A glutamine on a strand of the target, a WWE domain-containing protein from an unclassified Rotaria, is the distinctive residue of this site: the starting nanobody's CDR2 loop holds it through backbone hydrogen bonds. Nothing here was assayed; structures and binding outcomes alike are computed predictions.

Target sequence: MSGNPQWFWNASSDPFSKSEPPTWTPYSLADNAKIESAFQKGDTKVQLGNYVIHIRDHMQVNQNDFTRQRPIKRVE

Starting nanobody: QVQLQESGGGLVQAGGSLRLSCAASGRTVSEFAMGWYRQAPGKERELVATIGRGGIIFYADSVRGRFTIARDNAKNTVYLQMNSLNPEDTAVYYCNAKKYLGGRSSSEEYWGQGTQVTVSS

Structure prediction before any mutation:
Amino acid sequence: MSGNPQWFWNASSDPFSKSEPPTWTPYSLADNAKIESAFQKGDTKVQLGNYVIHIRDHMQVNQNDFTRQRPIKRVE
Amino acid sequence: QVQLQESGGGLVQAGGSLRLSCAASGRTVSEFAMGWYRQAPGKERELVATIGRGGIIFYADSVRGRFTIARDNAKNTVYLQMNSLNPEDTAVYYCNAKKYLGGRSSSEEYWGQGTQVTVSS
């Protein structure tokens, strides 16, 4: 793994499916930098437009509909 | 299809507690974001609490600290523990199950028939 950490979110139609493989989509350069900065500072959350990133829970949550949640991951 | 059946409502004195249950059949609660909503007479139905498929919980400000939502996958049931009840909590409480299909605008949504909670002063 390179030394440039990249955060991803699962863009699958059903992001919690046990039968479909996940579709890991990278965050934009700007959003990735925000998440990584918050992660390094030990923050538990960071806001990205219409989403809140729950860093420790590895989850992206839609701030206009809290029932819409998608896994995220970090790759070093 | 999923069917949702609420239970545990009733009459309780202010300051008291109730635990609502929502038993699901047909499909598992883990497939859905599960939630509790309530509707008082003459008012719009409002969100009380949700637990998403990823486990992130949300509470309405009016109930935060007093109500607790929990999901029990083994019993295929979702609970709402309601403590420190006050008369403004009087409403019919509805269980809700939602599943969003990404890329598509359609979603699945199911409602129970509701259970009455009445808090006397």

Numbering runs sequentially along each chain, not by an antibody scheme, and residues are the binder's unless assigned to the target. G54, G55 and I56 bond to that glutamine, target Q69. R53 and K99 form salt bridges with target D14, F58 rests against target F66, and CDR3 reaches target S13, D65 and R68.

## Step 1: G52M, L101I

With G52M and L101I installed, the nanobody is predicted to be a far inferior binder. Originally G52 grazes target Q69 and L101 grazes target S13; the variant cannot be placed reliably. Methionine may need room that glycine does not, though the substitutions are not tested separately.

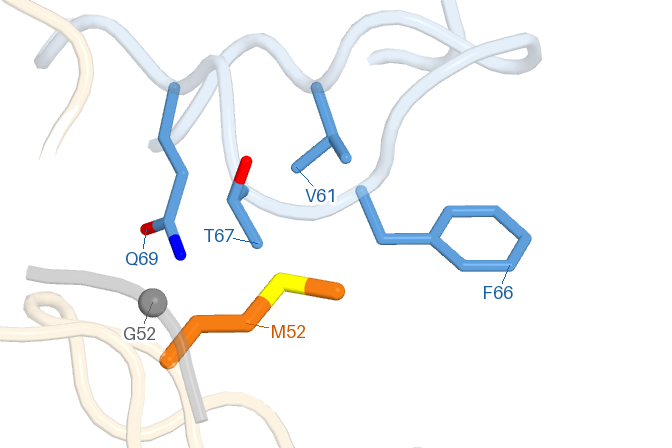
G52M near target V61, F66, T67 and Q69, with the old side chain gray, the new orange and target residues blue. Each close-up shows one of several predicted models, with close polar atoms joined by dashes; the text counts only contacts that most of the models share.

## Step 2: R53K, F58Y

Against the current lead, still the starting design, the R53K, F58Y variant loses on predicted affinity. K53 keeps arginine's contacts with target D14 and F16, and Y58 still meets target F66. However, K99 loses its salt bridge to target D14, suggesting that conservative substitutions can disturb another loop.

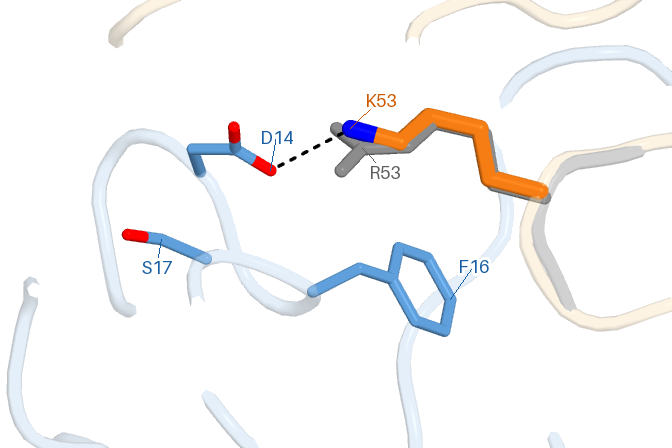
R53K beside target D14, F16 and S17.

## Step 3: I56L, L101V

There is reason to expect that I56L with L101V makes binding weaker. Leucine branches farther from the backbone than isoleucine and misses target V61, while positions 54 and 56 lose their hydrogen bonds to target Q69. New packing, of V101 against target S13 and F58 against target H54, apparently cannot compensate.

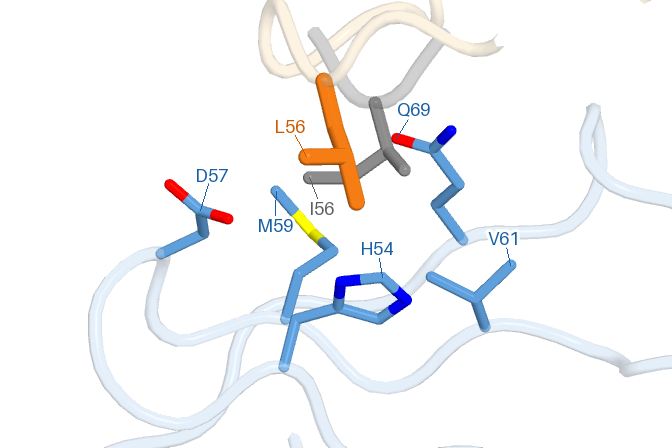
I56L among target H54, D57, M59, V61 and Q69.

## Step 4: K99R, L101N

With K99R and L101N, modelled affinity stays about where it was, and the lead is unchanged. Arginine preserves the positive charge and the salt bridge to target D14, while asparagine, like leucine, only brushes target S13.

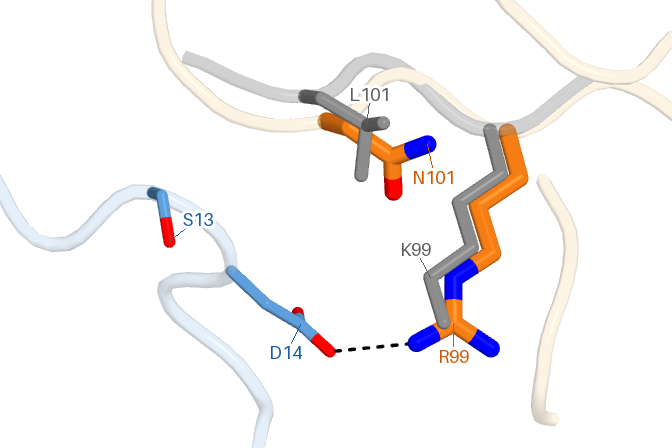
K99R and L101N beside target S13 and D14.

## Step 5: K98Q, G102A

K98Q with G102A is predicted to improve binding, and both enter the lead. Position 98 still skims target T67, and A102 keeps the backbone hydrogen bond with target S13, so these contacts do not explain the gain. Alanine, being less flexible than glycine, may steady CDR3.

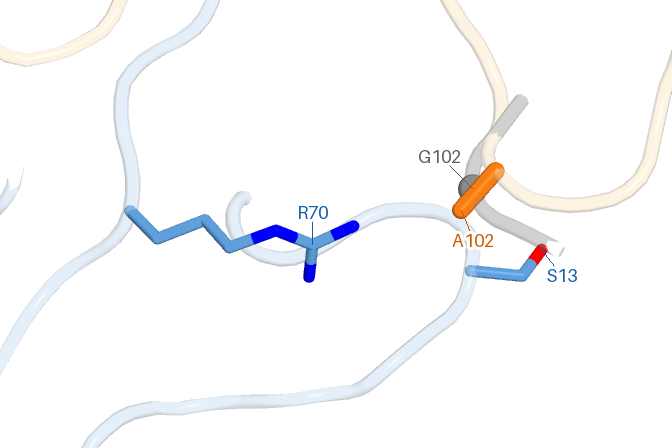
G102A near target S13 and R70.

## Step 6: Y100A, L101I

Carrying Y100A and L101I, the nanobody is expected to be an inferior binder. A100 still meets target R68, but position 101 leaves target D14, which it contacts in the current lead. S105 and S106 gain backbone hydrogen bonds to target R68, while those from G55 to target Q69 and A102 to target S13 disappear, suggesting a costly rearrangement.

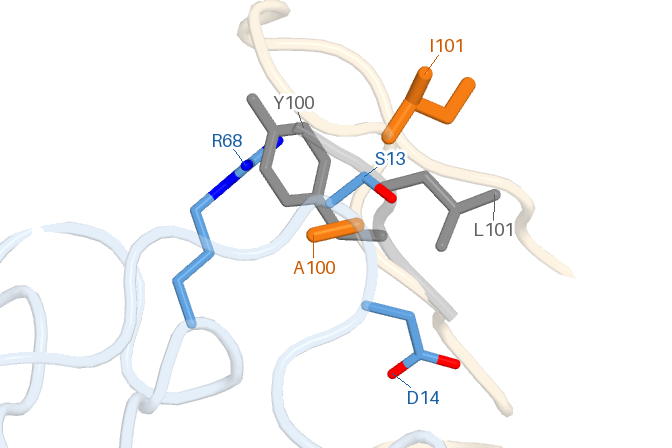
Y100A and L101I near target S13, D14 and R68.

## Step 7: G52S, Y100S

The G52S, Y100S variant loses heavily to the current lead on computed affinity. G52 lies near target Q69 and Y100 leans on target R68 in the lead, but the serines yield no dependable complex. Crowding at 52, loss of the aromatic ring, or both could be responsible.

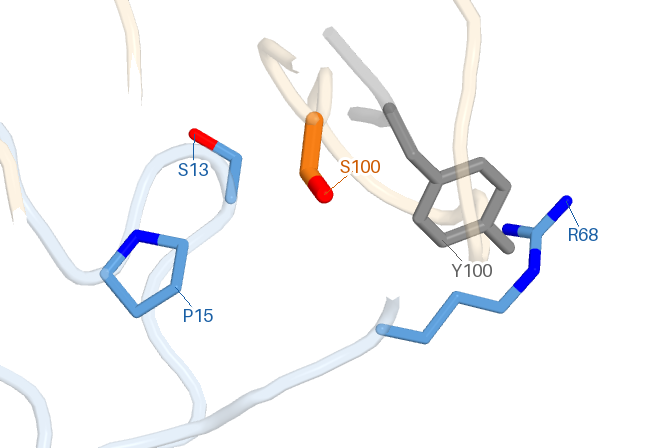
Y100S near target S13, P15 and R68.

## Step 8: K99Y, Y100H, L101N, G103R

Together, K99Y, Y100H, L101N and G103R are expected to make binding stronger, and all are carried forward. Y99 replaces the salt bridge to target D14 with a hydrogen bond and packing. H100 keeps contact with target R68 and adds a hydrogen bond to target T67. N101 shifts from target D14 to target S13, where A102 now packs and position 103, previously unengaged, makes a hydrogen bond. These polar side chains plausibly suit a polar surface, but the credit belongs to the set.

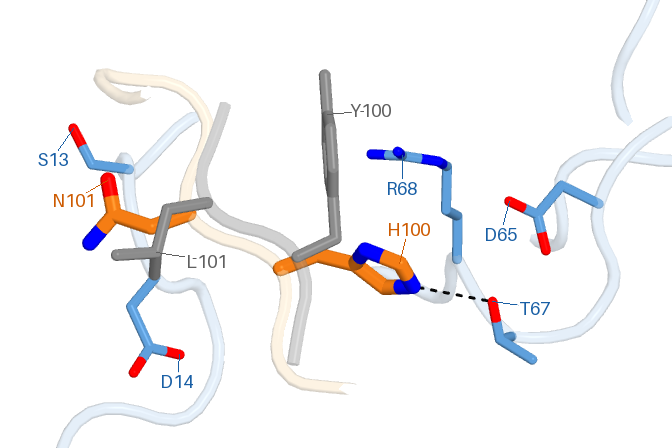
Y100H and L101N with target S13, D14, D65, T67 and R68.

## Step 9: G52A, R53K, G54L, F58V

With G52A, R53K, G54L and F58V, predicted affinity falls sharply. These positions face target Q69, D14, F16 and F66 in the lead, and the variant has no trustworthy placement. Replacing glycines may distort the CDR2 turn, while valine offers less packing surface than phenylalanine.

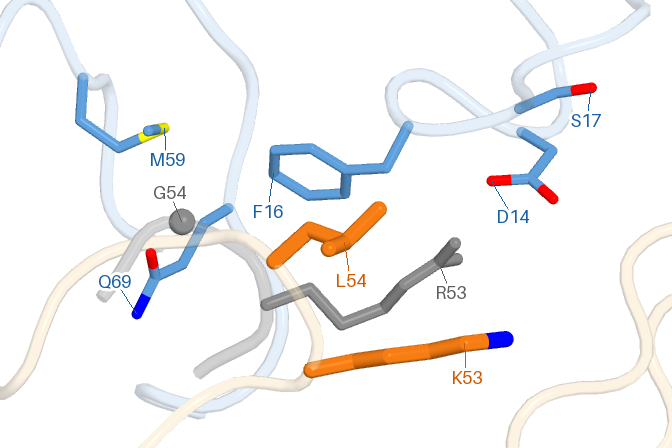
R53K and G54L near target D14, F16, M59 and Q69.

## Step 10: F58L, H100P

F58L with H100P is predicted to impair binding greatly. L58 still touches target F66, but P100 loses histidine's hydrogen bond to target T67 and its contact with target R68. Proline cannot donate a hydrogen bond and restricts the backbone, which may also explain why A102 loses its bond to target S13.

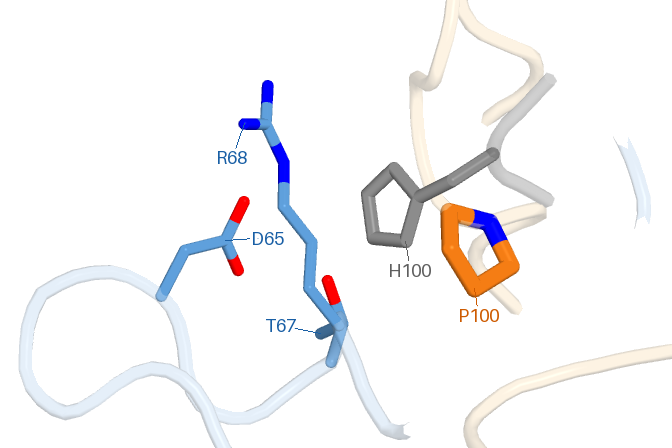
H100P beside target D65, T67 and R68.

## Step 11: Y99D, R103L

With Y99D and R103L in place, the model predicts an inferior binder. D99 disengages from target D14, plausibly because like charges repel. L103 stays against target S13, but its hydrocarbon side chain cannot supply arginine's hydrogen bond.

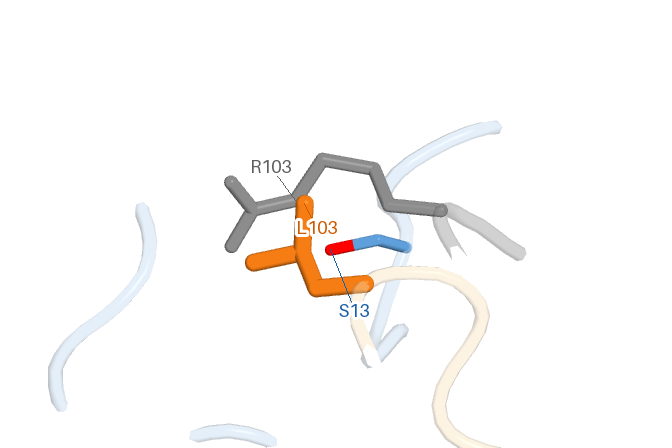
R103L beside target S13.

## Step 12: G54E, N101D, R103G, S107Y

Against the current lead, the G54E, N101D, R103G, S107Y variant loses badly on predicted affinity. No credible complex emerges. The substitutions alter both the turn bonded to target Q69 and the side chains around target S13, and they add negative charge near an already acidic loop; any of these could contribute.

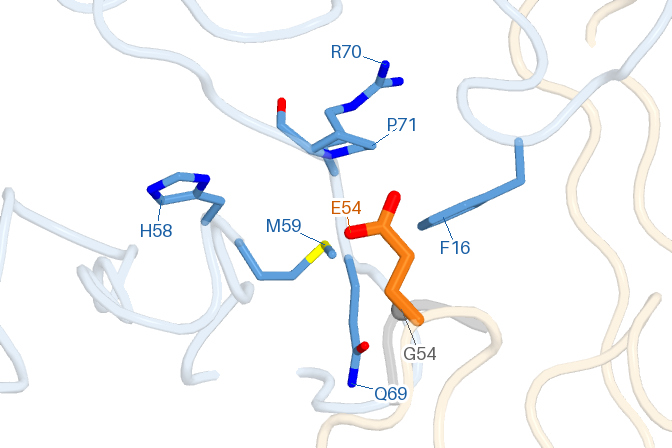
G54E, laid onto the earlier design's pose, near target F16, M59 and Q69.

## Step 13: F58Y, Y99W

There is reason to expect that F58Y with Y99W makes binding much weaker. Y58 remains against target F66, but tryptophan lacks tyrosine's hydroxyl and scarcely reaches target D14. T50 and H100 also stop packing against target T67, so the added bulk may shift the interface.

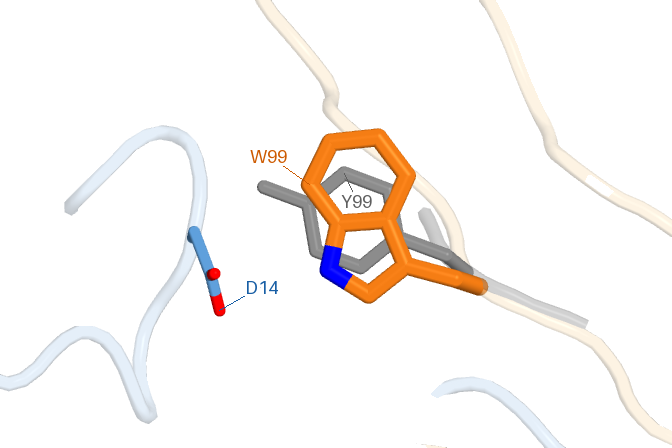
Y99W beside target D14.

## Step 14: G55K, S107P

With G55K and S107P, computed affinity rises, and both join the lead. K55 keeps the hydrogen bond to target Q69, which uses its backbone, and P107, like serine, only skirts target R68. The contacts leave the gain unexplained; proline might stiffen CDR3, or lysine might complement the site's acidic residues.

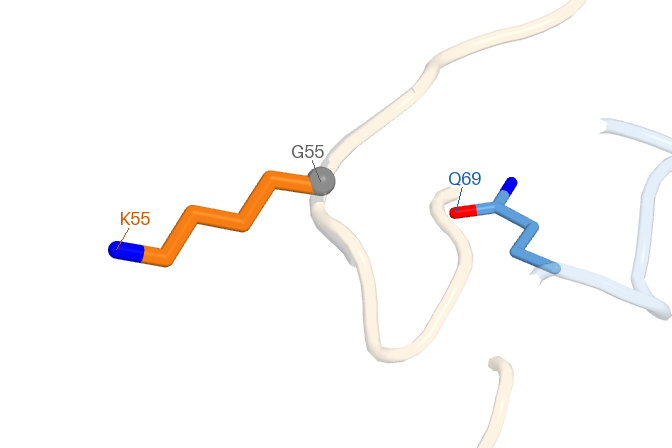
G55K beside target Q69.

## Step 15: T50P, G52L

T50P with G52L is predicted to impair binding severely. In the lead, T50 sits against target T67 and G52 near target Q69; the variant finds no convincing position. Proline may disrupt the strand entering CDR2, and leucine may crowd the interface.

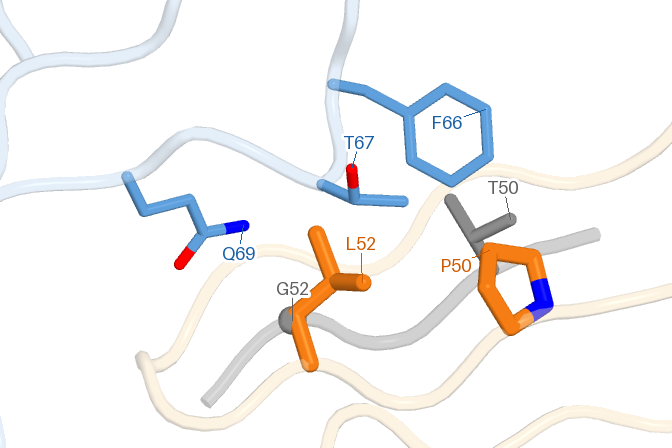
G52L and T50P near target F66, T67 and Q69.

## Step 16: G52H, N101T

With G52H and N101T installed, the nanobody is expected to be a far poorer binder. Its placement is too uncertain to tell whether position 101 still meets target S13. The recurring pattern suggests that a side chain at 52 does not fit beside target Q69.

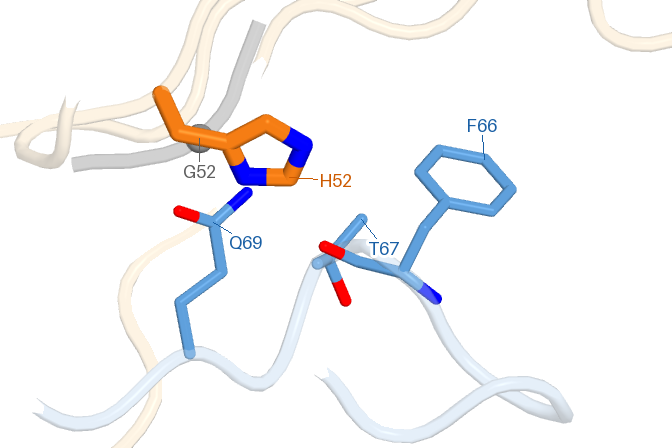
G52H near target F66, T67 and Q69.

## Step 17: E31D, Q98K, Y99D, H100Y

The E31D, Q98K, Y99D, H100Y variant trails the current lead by a wide margin in predicted affinity. Positions 31 and 98 remain peripheral, and Y100 keeps histidine's contacts while adding a hydrogen bond to target D65. D99 again lets go of target D14, a loss that may outweigh the new bond.

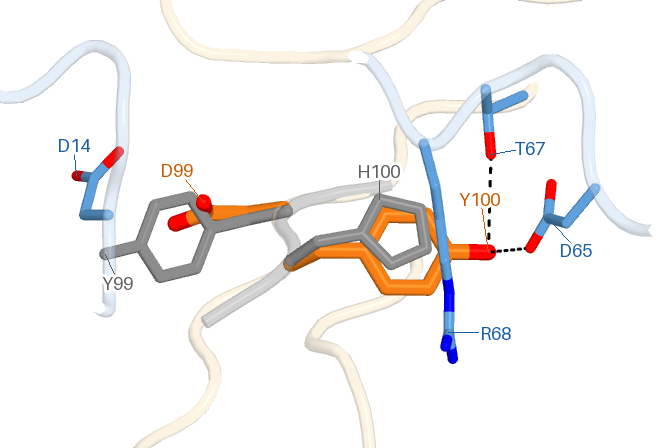
H100Y and Y99D with target D14, D65, T67 and R68.

## Step 18: G54T, H100Y

G54T with H100Y is expected to make binding far weaker. The complex can no longer be modelled with confidence. Because Y100 permits a defined complex in step 17, suspicion falls on threonine, whose branched side chain may resist the backbone shape that bonds G54 to target Q69.

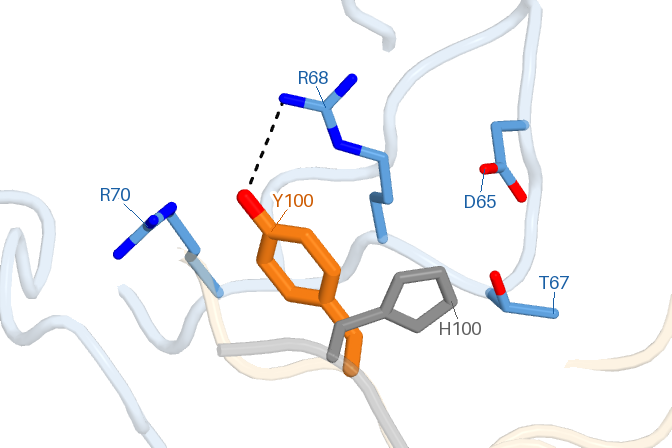
H100Y near target D65, T67, R68 and R70.

## Step 19: G52N, G54Q, I56V, F58P

With G52N, G54Q, I56V and F58P, modelled affinity drops steeply. No reliable arrangement remains to inspect. Besides replacing both glycines near target Q69, the variant shortens the side chain facing target M59 and V61 and removes the aromatic partner of target F66, so the causes cannot be separated.

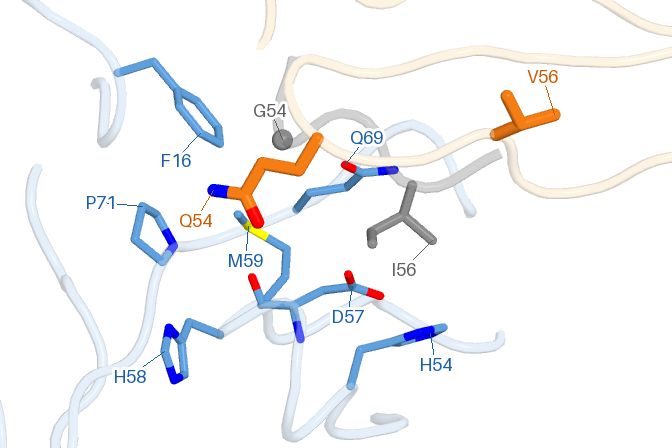
I56V and G54Q, laid onto the earlier design's pose, near target H54, D57, M59 and Q69.

## What the target favors

The best design is the lead from step 14, carrying G55K, K98Q, K99Y, Y100H, L101N, G102A, G103R and S107P. It is predicted to bind far better than the start, with a confidently modelled interface.

Final sequence: QVQLQESGGGLVQAGGSLRLSCAASGRTVSEFAMGWYRQAPGKERELVATIGRGKIIFYADSVRGRFTIARDNAKNTVYLQMNSLNPEDTAVYYCNAQYHNARRSSPEEYWGQGTQVTVSS

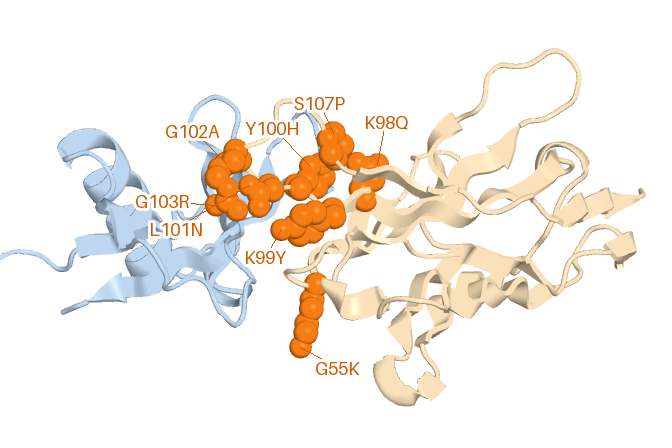
The final complex, target pale blue and binder pale orange, with side chains that differ from the start as orange spheres.

The predictions favor a CDR2 whose backbone at 54 to 56 bonds to target Q69. Around it, they favor isoleucine at 56 against target M59 and V61, phenylalanine at 58 against target F66, and arginine at 53 against target D14 and F16, with the small A33 and T50 meeting target T67. In CDR3, they favor a hydrogen-bonding combination: Y99 for target D14, H100 for target T67, and N101, A102 and R103 around target S13. Q98, K55 and P107 accompany predicted gains, though their individual contributions are unknown.

The predictions argue most strongly against replacing G52 or G54: every such variant loses its defined placement, although each also carries other substitutions. With the same caveat, they disfavor aspartate or tryptophan at 99, proline or a small residue at 100, and even conservative substitutions at 53, 56 and 58.